The target was the bacillithiol system redox-active protein YtxJ from an Acidobacteriota bacterium.

Target sequence: MTTYQEIESKTKLEELIRSTREHPLLIFKHSNSCGISNRAFDEFQKYLDTPESASVGNYVIVVQNSREASDELERLTGIRHESPQAILVNKGKAIWSDSHMALKKGLLLDALKNLSL

Starting nanobody, numbered sequentially along the chain: QVQLVESGGGLVQAGGSLRLACIASGRTSGLSYMAWFRQAPGKEREFVAAILLRAGSTYYGESVKGRFTISRDNAKNTVYLQMNRLKPEDTAVYFCAAIEGGLLLTPDPSDYDFWGQGTQVTVSS

Structure prediction before any mutation:
Amino acid sequence: MTTYQEIESKTKLEELIRSTREHPLLIFKHSNSCGISNRAFDEFQKYLDTPESASVGNYVIVVQNSREASDELERLTGIRHESPQAILVNKGKAIWSDSHMALKKGLLLDALKNLSL
Amino acid sequence: QVQLVESGGGLVQAGGSLRLACIASGRTSGLSYMAWFRQAPGKEREFVAAILLRAGSTYYGESVKGRFTISRDNAKNTVYLQMNRLKPEDTAVYFCAAIEGGLLLTPDPSDYDFWGQGTQVTVSS
């Protein structure tokens, strides 16, 4: 069982990306007014209940709460913003992303396999 | 699988200008940043300038800010360093470097995946 933290600012986002030299991150972009995103967020919470999720830092950008962090992540990665969207970051690089209805517990767990590559 | 080749170095009088070029070849589509570093004899490698290839954003070391300009060519695989108002302290071997997929600027040479052979710049007083 793991918890997540919210990324509230551009500065916090940059700090966290630098920290991936030591510890990879899974960043989940969520829109709390969108049904598809709410369903994906339920799946993200199921993923957090797995022991595998403890191998990364788990973070959420709620778009309504921090548009700057969401926009900055898009600018840095070049990955077009979507909600729901998940991005795996390791050693300062976005090594996997996916979005929309594909974001289920199993896909998030499979994404962690990219850390072995 | 990326090769970087620098050119344009040479001898120049203090106050003069020089333009370096770095041509990238091979599997270049994944490169995120290209940068210039320099190393004077007996000193550590120093960050000079970088450009985010996707967006064109540029970044400079304090010692060169306002004098040097990094840019990229429409040919996509060449980065330039325009060096103006050169000083004897700019004398060094200048290296081109590149990062595959890096999200944030880094002045740390150990974070760069590919390196050129370097080109000598000598500024006489």
């Amino acid at each position: 069982m793991t918890t997540y933290q919210e990324i509230e600012s551009k500065t916090k986002l940059e700090e966290l990306i630098r920290s991936t030299r030591e510890h990879p991150l899974l960043i989940f972009k969520h829109s709390n007014s969108c049904g598809i995103s709410n369903r994906a967020f339920d799946e993200f919470q199921k993923y957090l209940d797995t022991p595998e999720s403890a191998s990364v830092g788990n973070y959420v950008i709620v778009v309504q709460n921090s548009r700057e962090a969401s926009d900055e992540l898009e600018r840095l990665t070049g990955i077009r913003h979507e909600s729901p969207q998940a991005i795996l970051v390791n050693k300062g690089k976005a090594i996997w992303s996916d979005s929309h209805m594909a974001l289920k517990k199993g896909l998030l767990l499979d994404a962690l396999k990219n850390l072995s590559l | 699988q990326v090769q970087l080749v620098e050119s344009g170095g040479g001898l120049v009088q203090a106050g003069g200008s020089l333009r370096l070029a770095c041509i990238a070849s091979g599997r270049t589509s994944g490169l995120s940043y290209m940068a210039w570093f320099r190393q004077a004899p007996g000193k550590e490698r120093e960050f000079v300038a970088a450009i985010l290839l996707r967006a064109g954003s540029t970044y400079y070391g304090e010692s060169v800010k306002g004098r040097f300009t990094i840019s990229r060519d429409n040919a996509k695989n060449t980065v330039y360093l325009q060096m103006n108002r050169l000083k004897p302290e700019d004398t060094a071997v200048y290296f081109c470097a590149a990062i595959e997929g890096g999200l944030l600027l880094t002045p740390d040479p150990s974070d760069y995946d590919f390196w050129g052979q370097g080109t000598q710049v000598t500024v006489s007083s």

All structures and binding effects described here were computed, and none was measured.

For p.Gly101Leu, the computed result was much weaker binding than the starting nanobody, which remained the template. Gly101, in the binder's CDR3, had only grazed target Gly92, Lys93 and Ala94, and with leucine there no reliable pose emerged. This version of the loop may have needed glycine's flexibility or small size.

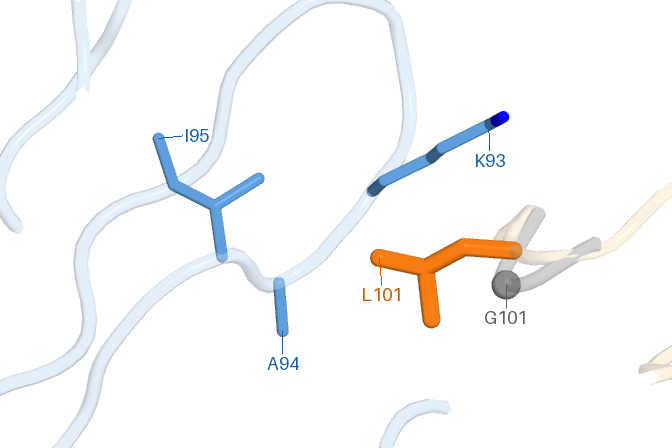
The p.Gly101Leu variant laid onto the earlier pose near target Lys93, Ala94 and Ile95, with the old side chain gray, the new one orange and target residues blue. The close-ups each come from a single predicted structure, whose polar contacts are dashed; the text follows the consensus of the predictions, so the two can differ.

With p.Arg54Asn/p.Gly102Leu/p.Leu105Phe, predicted affinity improved, and this design became the template. In CDR2, Arg54 had hydrogen-bonded to the backbone of target Arg75 and Leu76, whereas asparagine kept only the packing against Gly78. In CDR3, Leu102 settled against target Gly92, which glycine had hardly reached, while Phe105 lost leucine's backbone hydrogen bond to target Arg18. Binder Ala55 and Ser57 also picked up contacts with target Arg75, and binder Leu103 with target Leu76. The added packing may have outweighed the lost bonds, but no single swap could be credited.

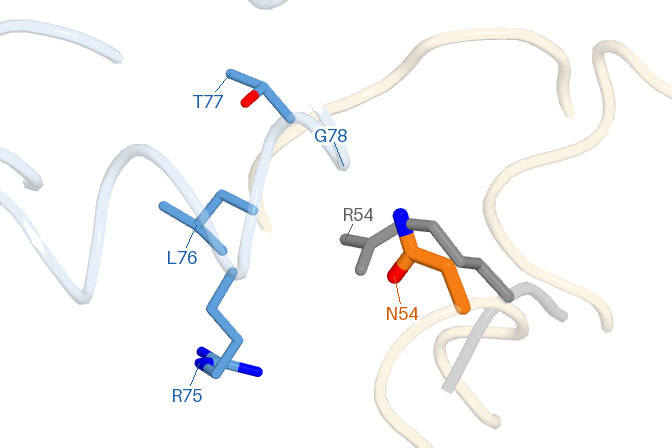
The p.Arg54Asn swap beside target Arg75, Leu76, Thr77 and Gly78.

The p.Leu52His/p.Glu100Asp design outperformed the template in predicted binding and replaced it. Leu52 in CDR2 had only brushed the target, but histidine packed against target Leu76 and hydrogen-bonded to its backbone. A ring with polar nitrogens plausibly suited a helix end offering both a greasy side chain and backbone partners. Asp100 in CDR3 retained glutamate's backbone hydrogen bond to target Lys93. The binder gave up Ser57's bond to target Arg75 and Leu103's contact with target Val89, and the two swaps' contributions remained unseparated.

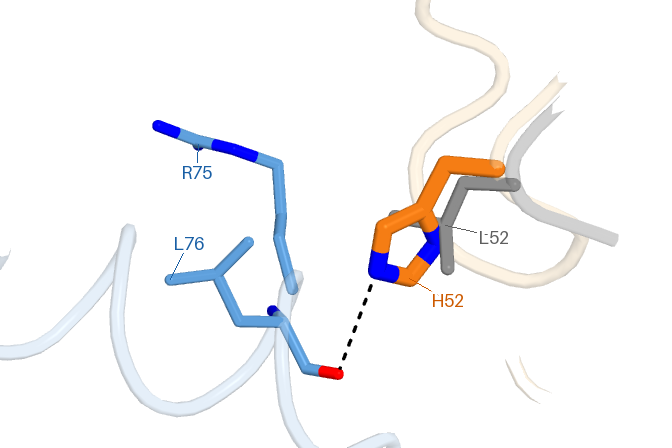
The p.Leu52His swap beside target Arg75 and Leu76.

After p.Leu103Thr, the binder showed a large predicted loss of affinity, and the swap was dropped. Leu103 in CDR3 had nestled among target Ile17, Leu76, Thr77, Gly92 and Lys93, with a main-chain hydrogen bond to Gly92. The threonine design had no dependable pose. A shorter, partly polar side chain probably could not fill that largely hydrophobic niche.

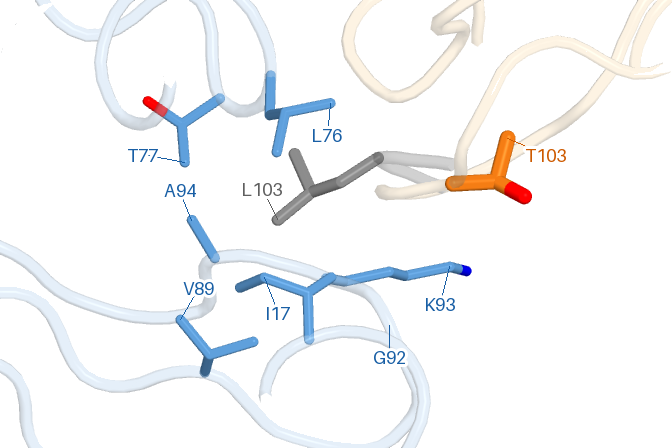
The p.Leu103Thr swap among target Ile17, Leu76, Thr77, Val89, Gly92, Lys93 and Ala94.

Binding computed for p.Leu103Gly was far weaker than the template's, and no convincing complex formed. Glycine could in principle still make the main-chain bond to target Gly92, but had nothing to lay against target Ile17 and Leu76. This suggested that side-chain packing was what held the binder's loop in place.

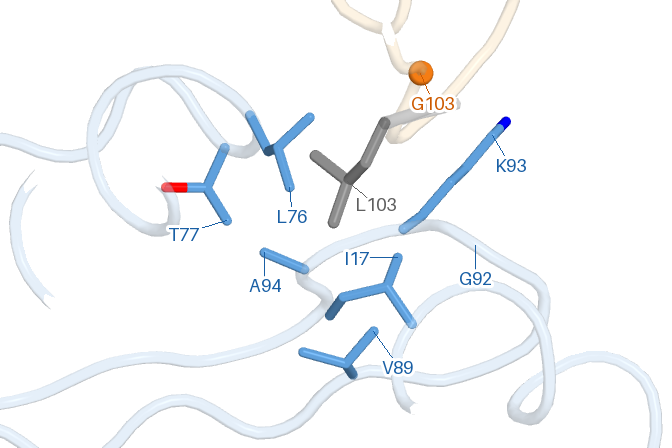
The p.Leu103Gly swap facing target Ile17, Leu76, Thr77 and Gly92.

For p.Asn54Arg/p.Leu102Ser, predicted affinity declined steeply, so the template stayed. Binder Asn54 had been only loosely in touch with the target, and arginine restored the hydrogen bonds to the backbone of target Arg75 and Leu76, along with packing on Gly78. Binder Ser102, however, merely skimmed target Gly92 and Lys93, where leucine had rested against Gly92. Losing that nonpolar contact was a plausible cost, and the regained hydrogen bonds did not rescue the design.

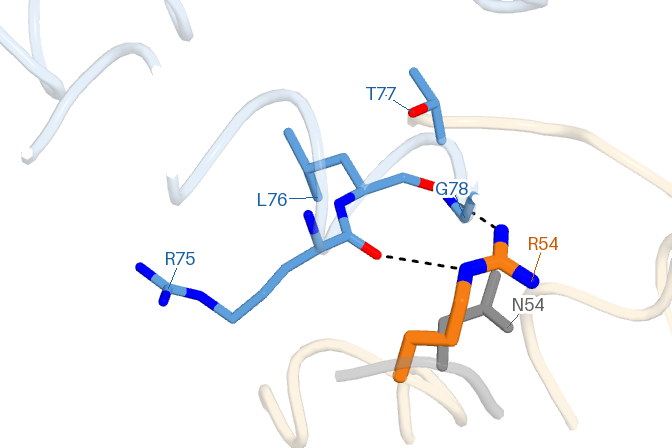
The p.Asn54Arg swap near target Arg75, Leu76, Thr77 and Gly78.

The p.Asp100Glu/p.Leu103Trp/p.Leu104Phe design badly underperformed the template in modelled binding and was set aside. In the template, binder Leu104 lay against target Glu14, Ile17, Arg18 and Leu76, next to the niche filled by Leu103. With two aromatics in their place and a longer acid at position 100, the binder could not be placed reliably. The rings may have been too bulky for surfaces that fitted leucine, though the three swaps could not be judged separately.

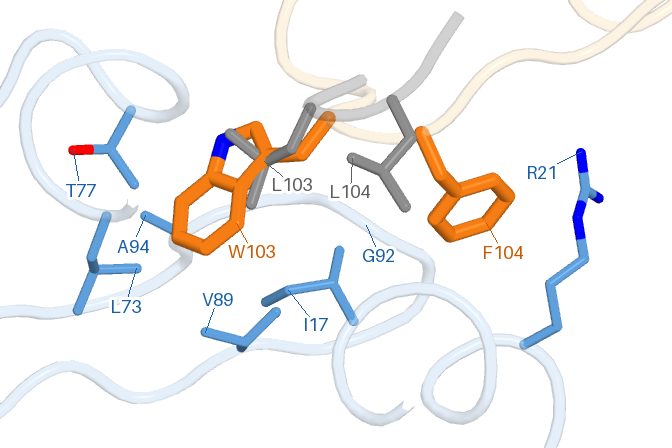
The p.Leu103Trp and p.Leu104Phe swaps near target Ile17, Arg21, Leu73, Thr77, Val89, Gly92 and Ala94.

After p.Tyr33Ile, the binder showed a predicted gain in affinity, and the swap was carried forward into the template. Neither tyrosine nor isoleucine at this CDR1 position made steady contact with the target. The one new interaction was elsewhere, a hydrogen bond from binder Asn54 to the backbone of target Leu76. The smaller side chain may have let CDR2 settle differently, but the contacts did not establish how.

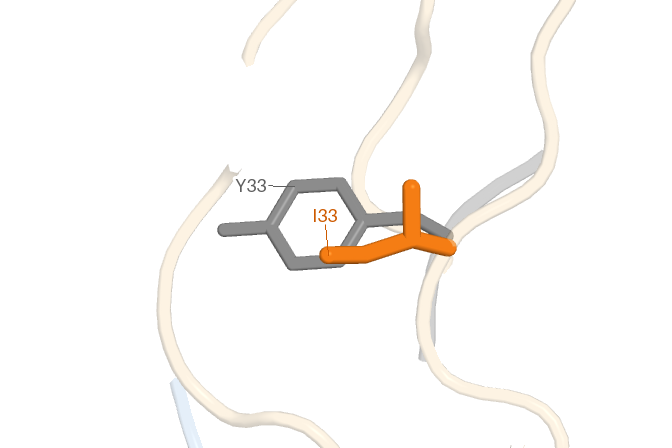
The p.Tyr33Ile swap, with no target residue close enough to be drawn.

For p.Asn54Arg/p.Asp100Glu/p.Leu104Gly, computed binding was much weaker, with no trustworthy pose, and the template was kept. Arg54 and Glu100 had both been present in the starting nanobody, which did dock. Suspicion therefore fell mainly on binder Gly104, which removed the side chain that had covered target Glu14, Ile17, Arg18 and Leu76.

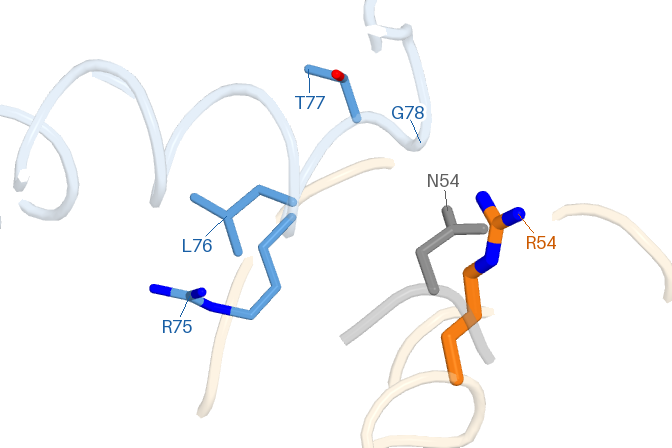
The p.Asn54Arg swap alongside target Arg75, Leu76, Thr77 and Gly78.

With p.Asp100Glu/p.Leu102Trp/p.Leu104Tyr, predicted affinity fell far below the template's. Binder Glu100 kept the backbone bond to target Lys93, and Trp102 leaned on target Arg21 and Lys93 instead of Gly92. Binder Tyr104 held on to target Ile17 alone, losing Glu14, Arg18 and Leu76. Binder Leu103 regained target Val89, but Asn54 lost its bond to target Leu76. The larger rings seemed to trade a close fit along the target helix for less useful contacts.

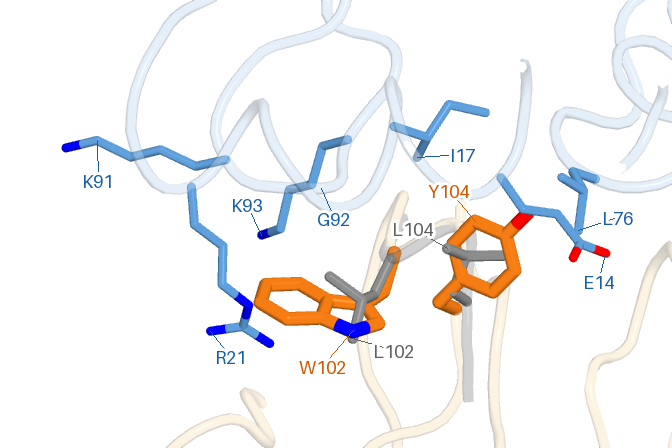
The p.Leu104Tyr and p.Leu102Trp swaps near target Glu14, Ile17, Arg21, Leu76, Lys91, Gly92 and Lys93.

The p.Gly101Leu design, built this time on the current template, roughly matched it in predicted binding and was not adopted. Where glycine had made only glancing contact, leucine packed on target Lys93 and formed a main-chain hydrogen bond with Ala94. Binder Leu103 gained packing on target Val89 and Ala94 but lost it on Gly92 and Lys93, and binder Asn54 gained a bond to the target's Thr77 backbone. The gains and losses apparently cancelled. Since the same swap had been very costly in the starting nanobody, its effect evidently depended on the surrounding sequence.

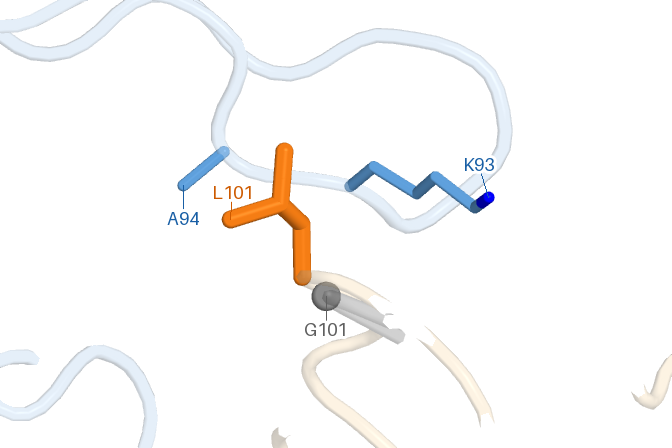
The p.Gly101Leu swap beside target Lys93 and Ala94.

After p.Asn54Arg alone, predicted affinity was about level with the template, which kept its asparagine. Binder Asn54 had bonded to the backbone of target Leu76 and packed on Gly78, while arginine made both kinds of contact with Thr77. Either polar side chain could apparently find a backbone partner here. That pointed to p.Leu102Ser as the likelier cause of the earlier p.Asn54Arg/p.Leu102Ser loss, although the template had changed in between.

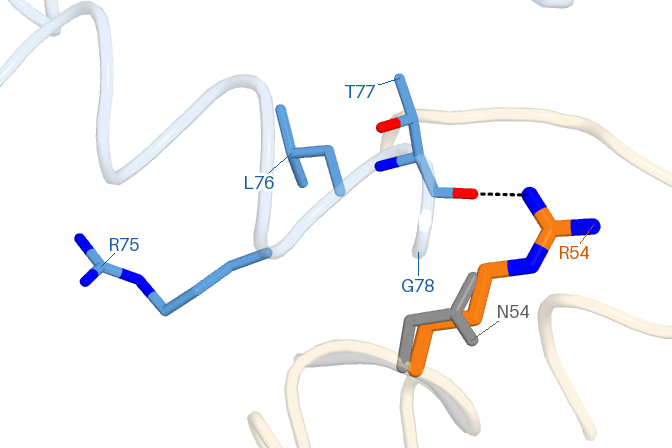
The p.Asn54Arg swap next to target Arg75, Leu76, Thr77 and Gly78.

Computed binding for p.Ala55Asp/p.Ser57Gly/p.Leu104Val was far weaker, and the design, which lacked a credible pose, was discarded. In CDR2, Ala55 had packed against target Arg75, while Ser57 had no lasting contact. Aspartate might have paired with that arginine, but it also put a charge at a close packing contact. Valine at binder position 104 probably had too little reach along the target helix. Any of the three could have contributed.

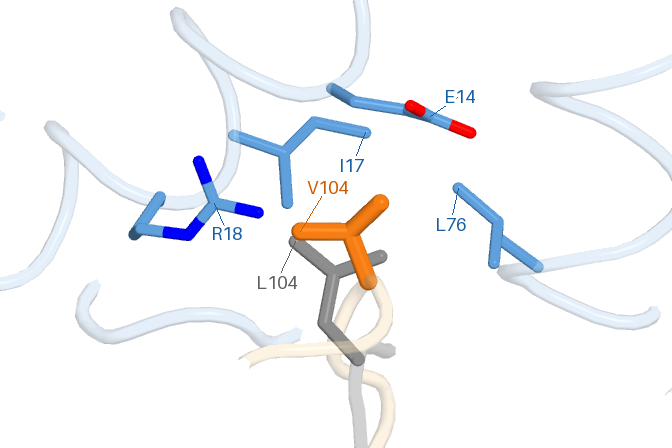
The p.Leu104Val swap facing target Glu14, Ile17, Arg18 and Leu76.

For p.Asn54Phe/p.Leu102Lys, predicted affinity dropped sharply from the template's, and no reliable complex was obtained. Phenylalanine could not supply the side-chain hydrogen bond that binder Asn54 had made to the target's Leu76 backbone. Lysine replaced binder Leu102's nonpolar contact on target Gly92 with a positive charge near target Lys91 and Lys93. Both were reasonable explanations, and neither was tested alone.

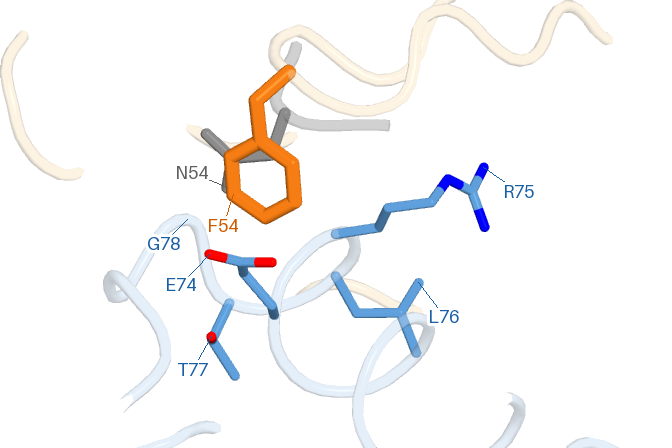
The p.Asn54Phe variant laid onto the earlier pose near target Glu74, Arg75, Leu76, Thr77 and Gly78.

The p.Pro107Leu design ran about even with the template in predicted binding and was not kept. Neither proline nor leucine at this CDR3 position touched the target steadily. The loop apparently did not depend on proline's rigidity here, and the added hydrophobic surface found no partner.

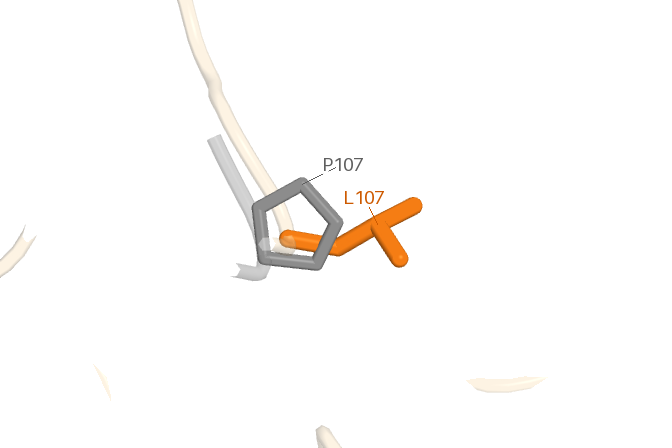
The p.Pro107Leu swap, with no target residue near enough to be shown.

After p.Gly101Phe/p.Leu104Val, the binder showed a large predicted loss against the template. Binder Phe101 packed on target Lys93, which glycine had only grazed, but neighboring Asp100 lost its backbone bond to that residue. Binder Val104 still reached target Ile17 and Arg18 but no longer Glu14 or Leu76, consistent with a side chain one carbon too short. New contacts from binder Ala55 to the target's Arg75 backbone, and from Leu103 to target Val89 and Ala94, did not compensate.

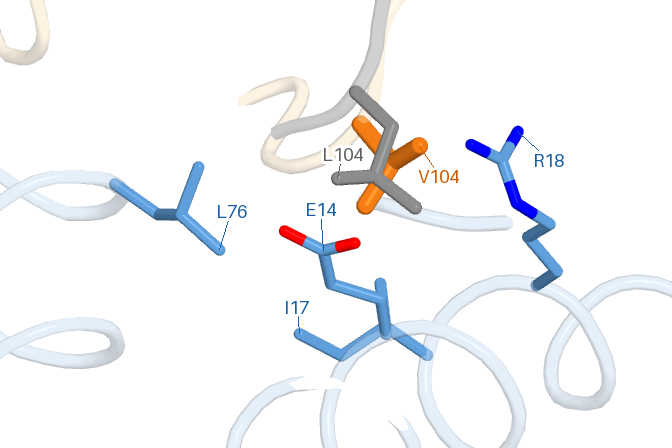
The p.Leu104Val swap beside target Glu14, Ile17, Arg18 and Leu76.

For p.His52Phe/p.Gly101Tyr, computed binding was much weaker than the template's, with no dependable pose. Binder His52 had rested against target Leu76, and phenylalanine kept a ring there but removed its polarity. Tyrosine added considerable bulk near target Lys93. Leucine had been tolerated at position 101 in this template, so a rigid aromatic may have been too much, though the swap at 52 could equally have been responsible.

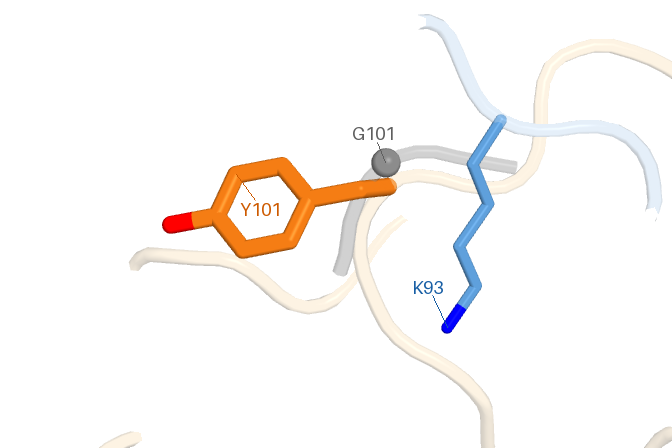
The p.Gly101Tyr swap beside target Lys93.

With p.Leu103Ser, predicted affinity declined heavily, and the template was retained. As with threonine and glycine at this position, the binder found no convincing pose. A small polar side chain presumably left the niche between target Ile17, Leu76 and Thr77 unfilled.

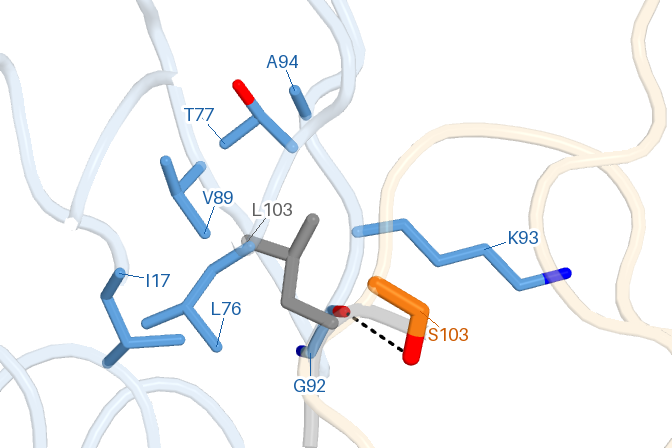
The p.Leu103Ser swap amid target Ile17, Leu76, Thr77, Val89, Gly92, Lys93 and Ala94.

The best design overall carried p.Tyr33Ile/p.Leu52His/p.Arg54Asn/p.Glu100Asp/p.Gly102Leu/p.Leu105Phe. Its predicted binding was far better than the starting nanobody's, although its modelled interface was only moderately certain.

Final sequence: QVQLVESGGGLVQAGGSLRLACIASGRTSGLSIMAWFRQAPGKEREFVAAIHLNAGSTYYGESVKGRFTISRDNAKNTVYLQMNRLKPEDTAVYFCAAIDGLLLFTPDPSDYDFWGQGTQVTVSS

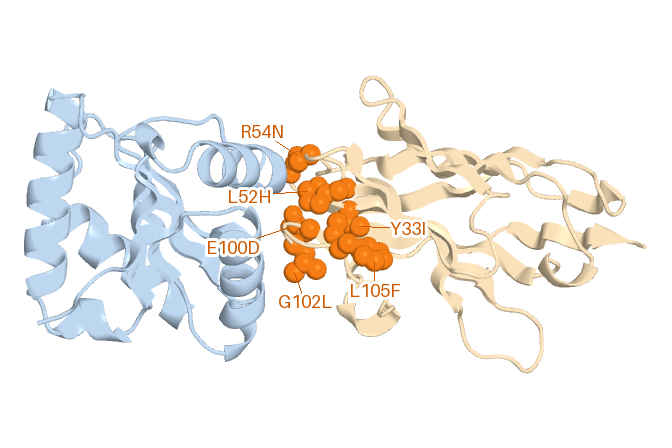
The whole final complex, with the target pale blue, the binder pale orange and side chains that differ from the start as orange spheres.

Above all, the predictions favored leucines at binder positions 103 and 104. Leu103 filled the niche formed by target Ile17, Leu76, Thr77, Gly92 and Lys93 and made a main-chain bond to Gly92, and each smaller replacement was very costly on its own. Leu104 spanned target Glu14, Ile17, Arg18 and Leu76, and every design that changed it fared much worse, though always alongside other swaps. Binder Leu102 added nonpolar packing on target Gly92.

Around that core, the predictions favored binder His52 against target Leu76, a hydrogen-bonding asparagine or arginine at 54, and a small Ala55 against target Arg75. Binder Asp100 kept a backbone bond to target Lys93, and binder Asp111 formed a salt bridge with target Arg21. Isoleucine was preferred to tyrosine at binder position 33 despite making no steady contact. The things to avoid were small or polar residues at 103 and, on the weaker evidence of combined swaps, shorter side chains at 104, serine or lysine at 102, and aromatics anywhere from 101 to 104.